# Reading an Interface: Worked Trials on a Nanobody Against a Methionine Sulfoxide Reductase

The surface in play is a patch of helices and loops with two characters. One side is greasy, with leucine, alanine and tryptophan; the other is polar and largely acidic. The target is peptide-methionine (S)-S-oxide reductase from Neoptera, an enzyme that repairs oxidized methionine. The binder is a nanobody of 124 residues. Every structure and outcome here is computed; none comes from an assay.

Target sequence: MDNTVNHSVVHNNSTPFQTATFGMGCFWGADCLFGATTGVLRTKVGYAGGTKVNPKYRDLGDHTEVISIDFDPTIISYEQLLDLFWNNHEYGLTKKIKRQYMSLILTHSAEQREIANRSRQTEQGKRTPEVIITEIADAGVFYPAEDVVKVQSAKRGGRGLWVN

Starting binder sequence: QVQLQESGGGLVQAGDSLRLSCAASGRTNIVFTMGWFRQAPGKEREFVAGINSIGGKTHYADFVKGRFTISRDNVKNTVYLQMNSLKPEDTAVYYCAASYSVRYIGREERYNYWGQGTQVTVSS

Backbone model:
Amino acid sequence: MDNTVNHSVVHNNSTPFQTATFGMGCFWGADCLFGATTGVLRTKVGYAGGTKVNPKYRDLGDHTEVISIDFDPTIISYEQLLDLFWNNHEYGLTKKIKRQYMSLILTHSAEQREIANRSRQTEQGKRTPEVIITEIADAGVFYPAEDVVKVQSAKRGGRGLWVN
Amino acid sequence: QVQLQESGGGLVQAGDSLRLSCAASGRTNIVFTMGWFRQAPGKEREFVAGINSIGGKTHYADFVKGRFTISRDNVKNTVYLQMNSLKPEDTAVYYCAASYSVRYIGREERYNYWGQGTQVTVSS
Repeated sequence: MDNTVNHSVVHNNSTPFQTATFGMGCFWGADCLFGATTGVLRTKVGYAGGTKVNPKYRDLGDHTEVISIDFDPTIISYEQLLDLFWNNHEYGLTKKIKRQYMSLILTHSAEQREIANRSRQTEQGKRTPEVIITEIADAGVFYPAEDVVKVQSAKRGGRGLWVN
Repeated sequence: QVQLQESGGGLVQAGDSLRLSCAASGRTNIVFTMGWFRQAPGKEREFVAGINSIGGKTHYADFVKGRFTISRDNVKNTVYLQMNSLKPEDTAVYYCAASYSVRYIGREERYNYWGQGTQVTVSS
């Protein structure tokens, strides 16, 4: 009965949660998507995956735009978040593009790393002969986006999610 | 897994209206887009209309020309296709489909689950 609670990710808040971090292109599209997802408790956009200290929107260094997702694992699974990840970006999946927008999974546990690797292998099977180039790495420091960037980008955000 | 059940198909006269329904059940919490496709005899399946849950954005194939309207009841997990001013050319099997994607409303390959289809026949 208690197997769905992961005490290793509980931080002084009222609801146990786990964290997932994805790079999947412009982070405002991802923010819209995951912010609308049942079981996601909060989202934060920012920069991660590189080495520059205190990156800014106009000076990211080697970082990628990422979404940090706190989720309730009793409502939505990491596997389901990965399903949303694979199905909601195209650029960076099979063709190398600007580091800022690369496809990236930053894992917060050995379990997440195992799940992400299996998930990529399954997705690779669906997309052959294209080769998935998504990087999977341990999560490091997450740098939240600046308040000014959040306001300006939110007015324009989500446009890349609406296609046909 | 997601299950889709279409209803409302049938035989009608040119100029008539018909309303299709598609109820989604199962793991619907990450189904963000639902759409209608159709396949006429001897033709490839083609996109008709789609709707996503983020902002309620809709998209229609060019041949619709304002005759069809897609809508969604998020409480019932049901999508509707109101088809007005039907023409014999609209005769086809109509399929409901569901996707985890918000971005690729008209891209058939981006739909993860499909209904069995419902026949719409428009006599001249």

Binder residues are numbered sequentially along the chain, not by an antibody scheme. In the starting model, the binder's Phe32 (CDR1) and Ile54 (CDR2) cover the target's Leu33 and Ala36. Ile30 (CDR1) lies on Gln80 and Leu84. CDR3 runs past Asp83, Asn87, Asn88 and Glu90, using Tyr100, Ser101, Val102 and Arg110. Each trial changes the working design, which is the best design so far.

## Trial 1

Problem. Y100H, G106P and N112D all fall in CDR3. Tyr100 lies against the target's Asp83 and Asn87, and its backbone hydrogen-bonds to Asn88. Gly106 grazes Asn164, and Asn112 grazes Asn87. Tell me plainly whether the three replacements together help or harm the binder's predicted binding.

Solution. They harm it, and the predicted loss is large. The working design stays as it was. The model finds no placement it can trust, so there are no new contacts to read. One plausible contributor is Asp112, which adds negative charge near a target surface that already carries Asp83 and Glu90. The three changes cannot be separated.

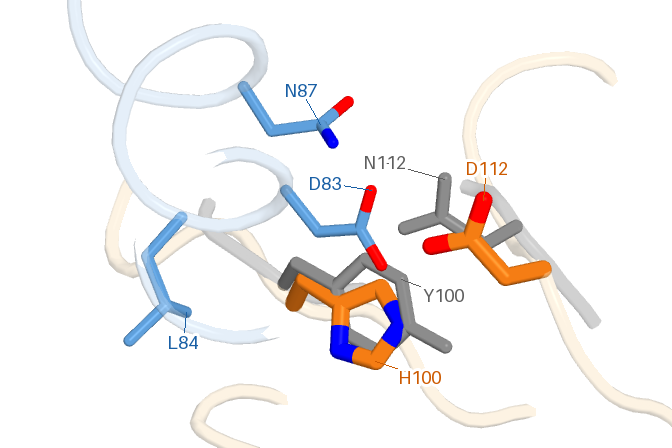
Close-up of Y100H and N112D near the target's Asp83, Leu84 and Asn87, with the old side chains gray, the new ones orange and the target's residues blue. Each close-up shows one of several predicted models, with close polar atoms joined by dashes; a bond that most other predictions lack is treated as absent in the text.

## Trial 2

Problem. R27N changes one CDR1 residue. Arg27 forms a salt bridge with the target's Asp83. Say whether the replacement is predicted to hurt or help binding.

Solution. Neither: the two designs come out about level, and the working design keeps Arg27. Asn27 hydrogen-bonds to the target's Gln80 instead, the pose shifts, and the binder's Lys57 leaves Trp162. Perhaps the new polar contact makes up for the lost charge pairing.

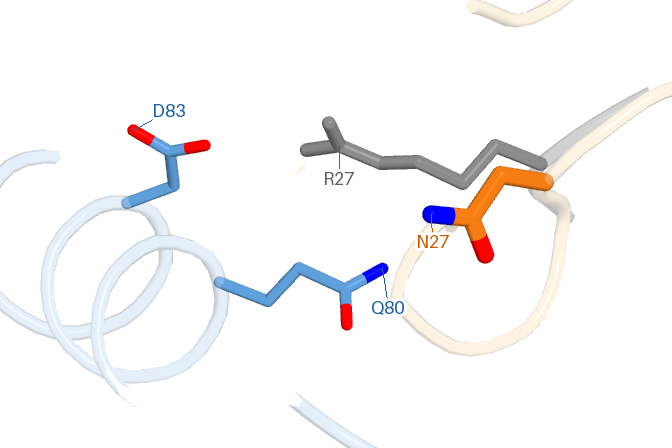
Close-up of R27N with the target's Gln80 and Asp83.

## Trial 3

Problem. H59P is in CDR2; R103I and Y104F are in CDR3. His59 hydrogen-bonds to the target's Asn164 and rests on it, Arg103 lies along Leu161, and Tyr104 grazes Glu90 and Val163. Imagine a version of the binder that differs from the working design only by these three replacements. How would its predicted affinity compare?

Solution. Higher, by a plain margin. All three are carried forward. Pro59 has no lasting contact with the target, Ile103 now sits against Asn88, and Phe104 lies on Glu90. Arg27 loses its salt bridge with Asp83. The gain may owe something to the fuller CDR3 contacts, but the trial does not say which replacement matters.

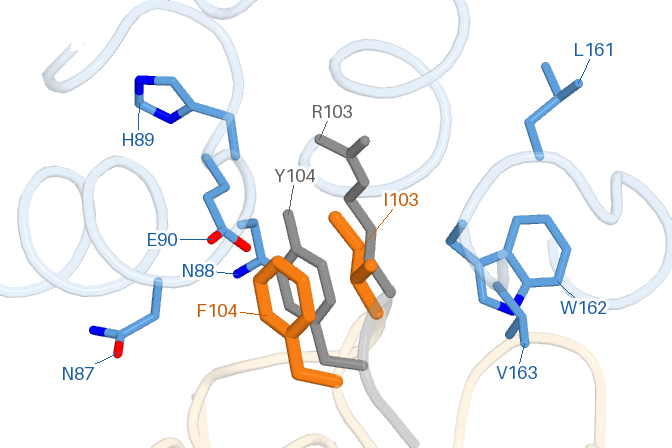
Close-up of R103I and Y104F among the target's Asn87, Asn88, His89, Glu90, Leu161, Trp162 and Val163.

## Trial 4

Problem. R27A is in CDR1; F104L and N112D are in CDR3. In the working design Arg27 now hydrogen-bonds to the target's Gln80, Phe104 lies on Glu90, and Asn112 grazes Asn87. What do the three replacements do to the binder's predicted affinity?

Solution. They lower it, and by a lot. The working design is unchanged. Again no trustworthy pose emerges. Ala27 cannot make the side-chain hydrogen bond that Arg27 made, which may contribute, but the blame cannot be divided among the three.

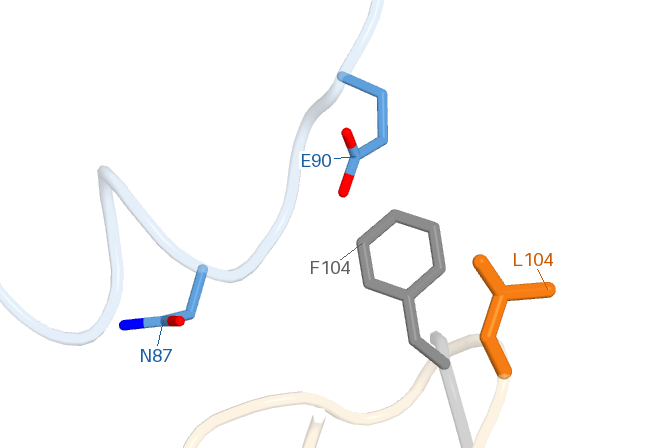
Close-up of F104L with the target's Asn87 and Glu90.

## Trial 5

Problem. G55I puts a branched, greasy side chain in CDR2, where Gly55 only grazes the target's Trp162. Tell me plainly whether it helps or harms predicted binding.

Solution. Neither, really. The prediction is about level, so Gly55 stays. Ile55 does reach the target's Leu161, a greasy match for a greasy side chain, yet this extra contact seems to add little.

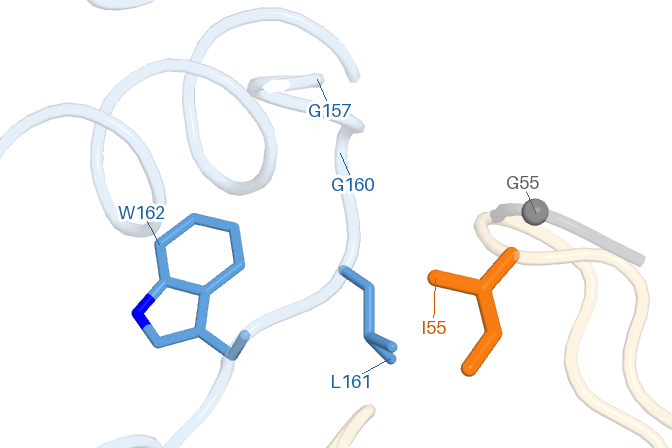
Close-up of G55I with the target's Gly157, Gly160, Leu161 and Trp162.

## Trial 6

Problem. Y100H, F104D and R107S are all in CDR3. Tyr100 touches the target's Asp83 and Asn87, with its backbone bonded to Asn88. Phe104 lies on Glu90, and Arg107 forms a salt bridge with that same glutamate. Say whether the trio is predicted to hurt or help binding.

Solution. It hurts, severely, and is not kept. His100 holds on to Asn87 and the backbone bond to Asn88 but loses Asp83. Asp104 and Ser107 have no lasting contact, and the pose shifts. A likely factor is charge: the trio removes a positive partner of Glu90 and adds a negative residue nearby.

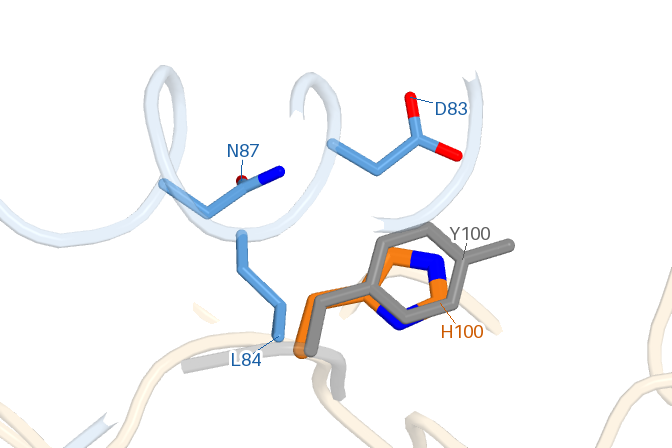
Close-up of Y100H with the target's Asp83, Leu84 and Asn87.

## Trial 7

Problem. R27N returns, now in a working design that carries Pro59, Ile103 and Phe104. Here Arg27 hydrogen-bonds to the target's Gln80 and has no salt bridge. Imagine the binder with only this replacement. How would its predicted affinity compare?

Solution. Higher, plainly so, and Asn27 is carried forward. Asn27 itself only skims Gln80, so the contacts do not explain the gain. What can be said is that Arg27 no longer had a salt bridge to give up, which may be why the same replacement fares differently than in trial 2.

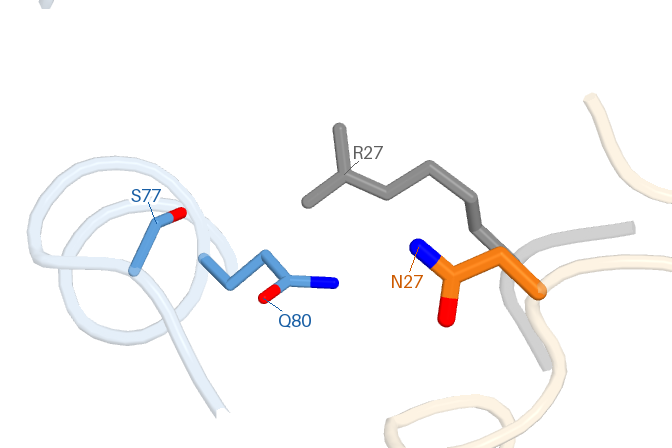
Close-up of R27N with the target's Ser77 and Gln80.

## Trial 8

Problem. Y100S, S101N and F104S all make CDR3 more polar or smaller. Tyr100 covers the target's Asp83 and Asn87, and its backbone bonds to Asn88. Ser101 touches Asn87 and hydrogen-bonds to its backbone. Phe104 lies on His89 and Glu90. What do these replacements do to predicted affinity?

Solution. They lower it greatly, and the working design stands. Ser100 hydrogen-bonds to Asp83 and Asn87 and keeps the backbone bond, while Asn101 repeats the contacts of Ser101. Ser104 has no lasting contact. The pose shifts: the binder's Asn29 gains Thr38, but Val102 loses Leu33 and Arg107 loses its salt bridge with Glu90. The likely cost is the surface covered by two aromatic rings, which small serines cannot replace.

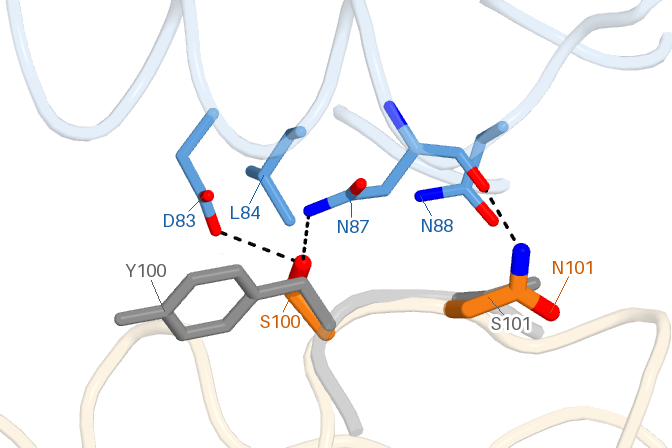
Close-up of Y100S and S101N with the target's Asp83, Leu84, Asn87 and Asn88.

## Trial 9

Problem. S53G is in CDR2; Y100R and S101G are in CDR3. Ser53 has no lasting contact with the target. Tyr100 and Ser101 have the contacts described in trial 8. Tell me plainly whether the trio helps or harms predicted binding.

Solution. It harms it, by a wide margin, and is dropped. The model offers no dependable pose. Gly101 has no side chain to bond with the backbone of Asn87, a possible part of the loss. Arg100 could in principle have paired with Asp83, but its positive charge does not rescue the set.

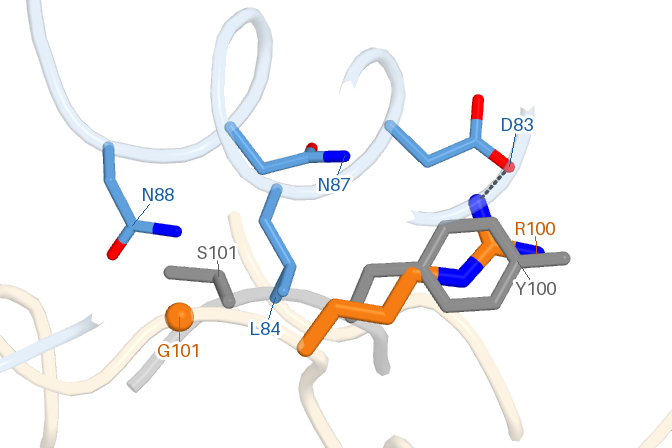
Close-up of Y100R and S101G with the target's Asp83, Leu84, Asn87 and Asn88.

## Trial 10

Problem. I54F is in CDR2; V102H and F104Y are in CDR3. Ile54 sits on the target's Leu33 and Ala36. Val102 also touches Leu33, and its backbone bonds to Asn88. Phe104 covers His89 and Glu90. Say whether the three are predicted to hurt or help binding.

Solution. They hurt it, and heavily; none is kept. Yet the contacts look richer. Phe54 spreads over Cys32, Leu33, Ala36, Gly158 and Arg159, His102 adds a hydrogen bond to Asn88, and Tyr104 hydrogen-bonds to Glu90. The pose shifts, bringing the binder's Ala24 and Thr28 onto Trp162 and Asn29 to the backbone of Ile75. These contacts do not explain the loss.

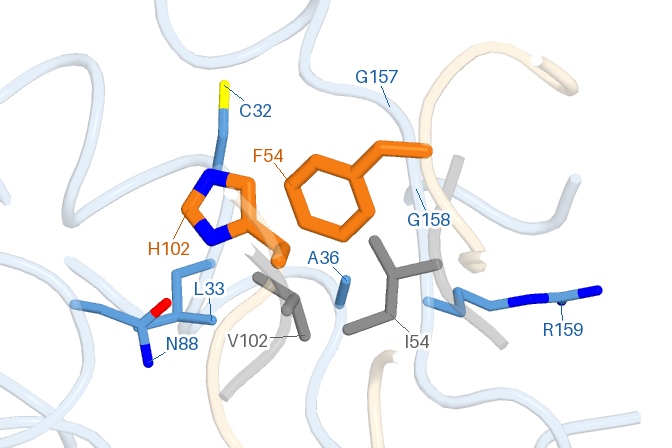
Close-up of I54F and V102H with the target's Cys32, Leu33, Ala36, Asn88, Gly157, Gly158 and Arg159.

## Trial 11

Problem. S101Y acts alone in CDR3. Ser101 touches the target's Asn87 and hydrogen-bonds to its backbone. Imagine the binder with only this replacement. How would its predicted affinity compare?

Solution. Far lower, so Ser101 stays. No reliable pose is found. Tyrosine is much larger than serine, and there may be no room for it at this close contact. With a single replacement, the predicted loss belongs to position 101.

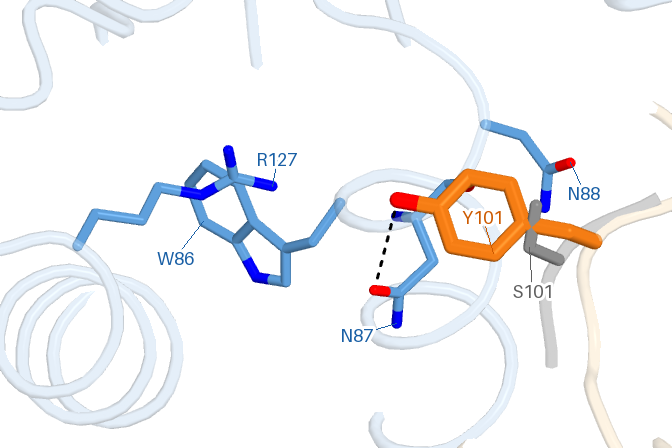
Close-up of S101Y with the target's Trp86, Asn87, Asn88 and Arg127.

## Trial 12

Problem. I30F is in CDR1; F104L and R110Y are in CDR3. Ile30 rests on the target's Gln80 and Leu84, and Phe104 on His89 and Glu90. Arg110 sits near the target's Arg127, which carries the same charge. What do the three do to predicted affinity?

Solution. They lower it by a large amount, and the working design is kept. The model has no pose it trusts. Removing Arg110's charge relieves the crowding with Arg127, but that is evidently not enough. Nothing here shows which replacement does the damage.

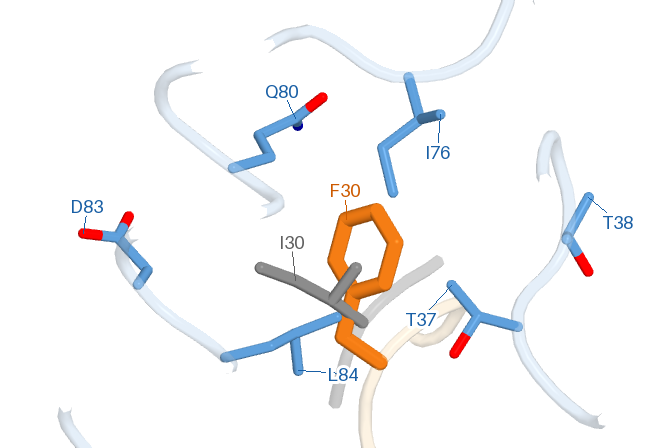
Close-up of I30F with the target's Thr37, Thr38, Ile76, Gln80, Asp83 and Leu84.

## Trial 13

Problem. I30W tests the same CDR1 position alone. Ile30 rests on the target's Gln80 and Leu84. Tell me plainly whether tryptophan helps or harms predicted binding.

Solution. It harms it, badly, and Ile30 remains. Trp30 hydrogen-bonds to the backbone of Thr38 and covers Ile75, Ile76 and Gln80, but it leaves Leu84. The pose shifts: the binder's Asn29 meets Thr38, Arg110 bonds to the backbone of Trp86, and Val102 loses Leu33. Tryptophan's bulk probably pushes the binder out of its earlier fit.

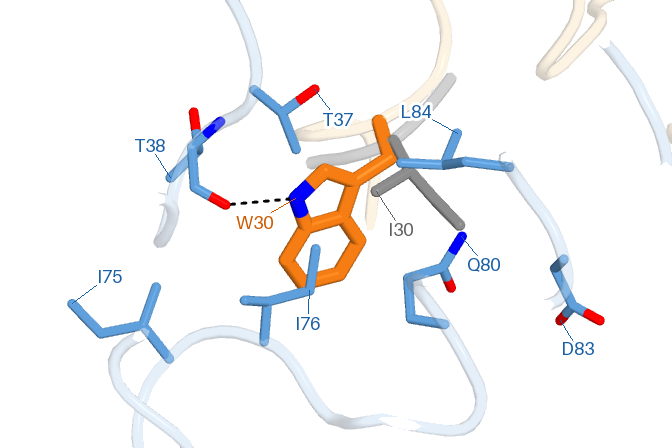
Close-up of I30W with the target's Thr37, Thr38, Ile75, Ile76, Gln80, Asp83 and Leu84.

## Trial 14

Problem. N52I is in CDR2; F104H and G106S are in CDR3. Neither Asn52 nor Gly106 has a lasting contact with the target, while Phe104 covers His89 and Glu90. Say whether the three are predicted to hurt or help binding.

Solution. They help, by a plain margin, and all three are carried forward. His104 hydrogen-bonds to Glu90, while Ile52 and Ser106 still lack lasting contacts. In the shifted pose the binder's Phe32 reaches Ala36 and Gly160, and Met34 reaches Trp162. Val102 leaves Leu33, and Arg110 is no longer crowded by Arg127. A polar ring facing an acidic residue is a sensible match, though the gain belongs to the set.

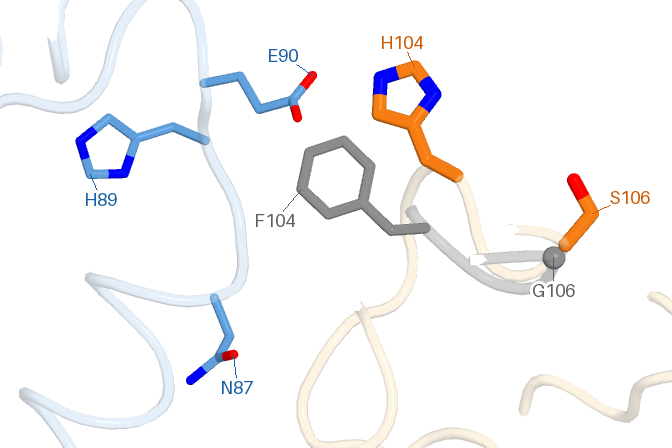
Close-up of F104H and G106S with the target's Asn87, His89 and Glu90.

## Trial 15

Problem. S101R, I103V and R110K are all in CDR3. Ser101 touches the target's Asn87 and bonds to its backbone. Ile103 lies on Asn88 and His89. Arg110 bonds to the backbone of Asn87 and forms a salt bridge with Glu90. Imagine the binder with just these replacements. How would its predicted affinity compare?

Solution. Far lower, and the working design stays. No confident placement results. Lysine keeps the positive charge of Arg110, so lost charge is an unlikely cause; the long Arg101 in place of a small serine is a likelier one, though not isolated here.

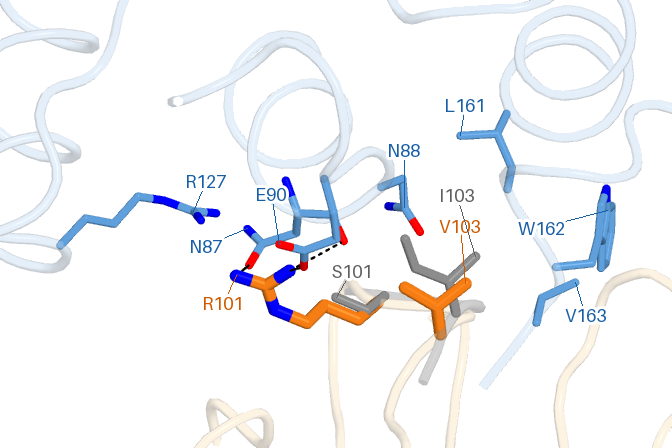
Close-up of S101R, I103V and R110K's neighbor region, showing the first two replacements with the target's Asn87, Asn88, Glu90, Arg127, Leu161, Trp162 and Val163.

## The design that results

The best design overall is the one from trial 14. It carries R27N, N52I, H59P, R103I, Y104H and G106S relative to the start, and is predicted to bind far better.

Final binder sequence: QVQLQESGGGLVQAGDSLRLSCAASGNTNIVFTMGWFRQAPGKEREFVAGIISIGGKTPYADFVKGRFTISRDNVKNTVYLQMNSLKPEDTAVYYCAASYSVIHISREERYNYWGQGTQVTVSS

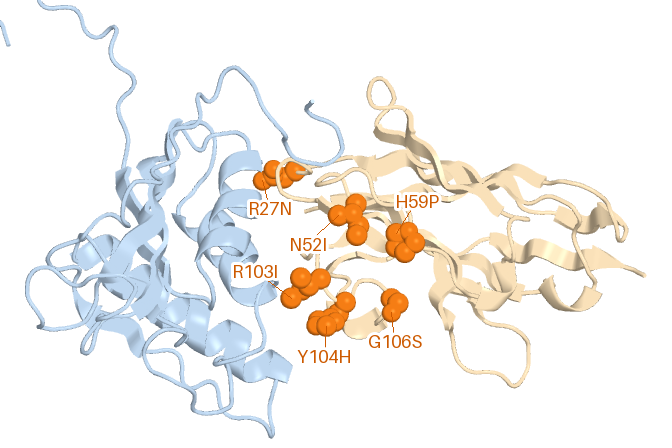
The whole final complex, with the target pale blue, the binder pale orange and the side chains that differ from the start shown as orange spheres.

## What this target wants from a binder

The predictions favor a greasy center with a carefully fitted polar edge. Phe32 and Ile54 cover the target's Leu33 and Ala36, and Ile30 covers Gln80 and Leu84. At position 30 a medium-sized greasy side chain is favored: tryptophan alone is predicted to be far worse, and phenylalanine fails in company. Phenylalanine at 54 also appears only in a failing set.

At the edge, position 101 favors a small side chain that can bond to the backbone of Asn87. Tyrosine there fails alone; asparagine, glycine and arginine fail alongside other changes. Tyr100 is best left in place, since histidine, serine and arginine all occur in failing sets, though never alone. Arg107 and Arg110 suit the acidic Glu90, and every set that alters either one is predicted to be far worse.

Position 104 depends on its surroundings. Phenylalanine and then histidine arrive in improving sets, while leucine, aspartate, serine and a return to tyrosine occur in failing ones. Position 27 does too: asparagine is neutral in one background and favorable in another. Gly55 tolerates isoleucine without benefit. Things to avoid are bulk at 30 and 101 and, more tentatively, aspartate at 104 or 112, beside a surface that is already acidic.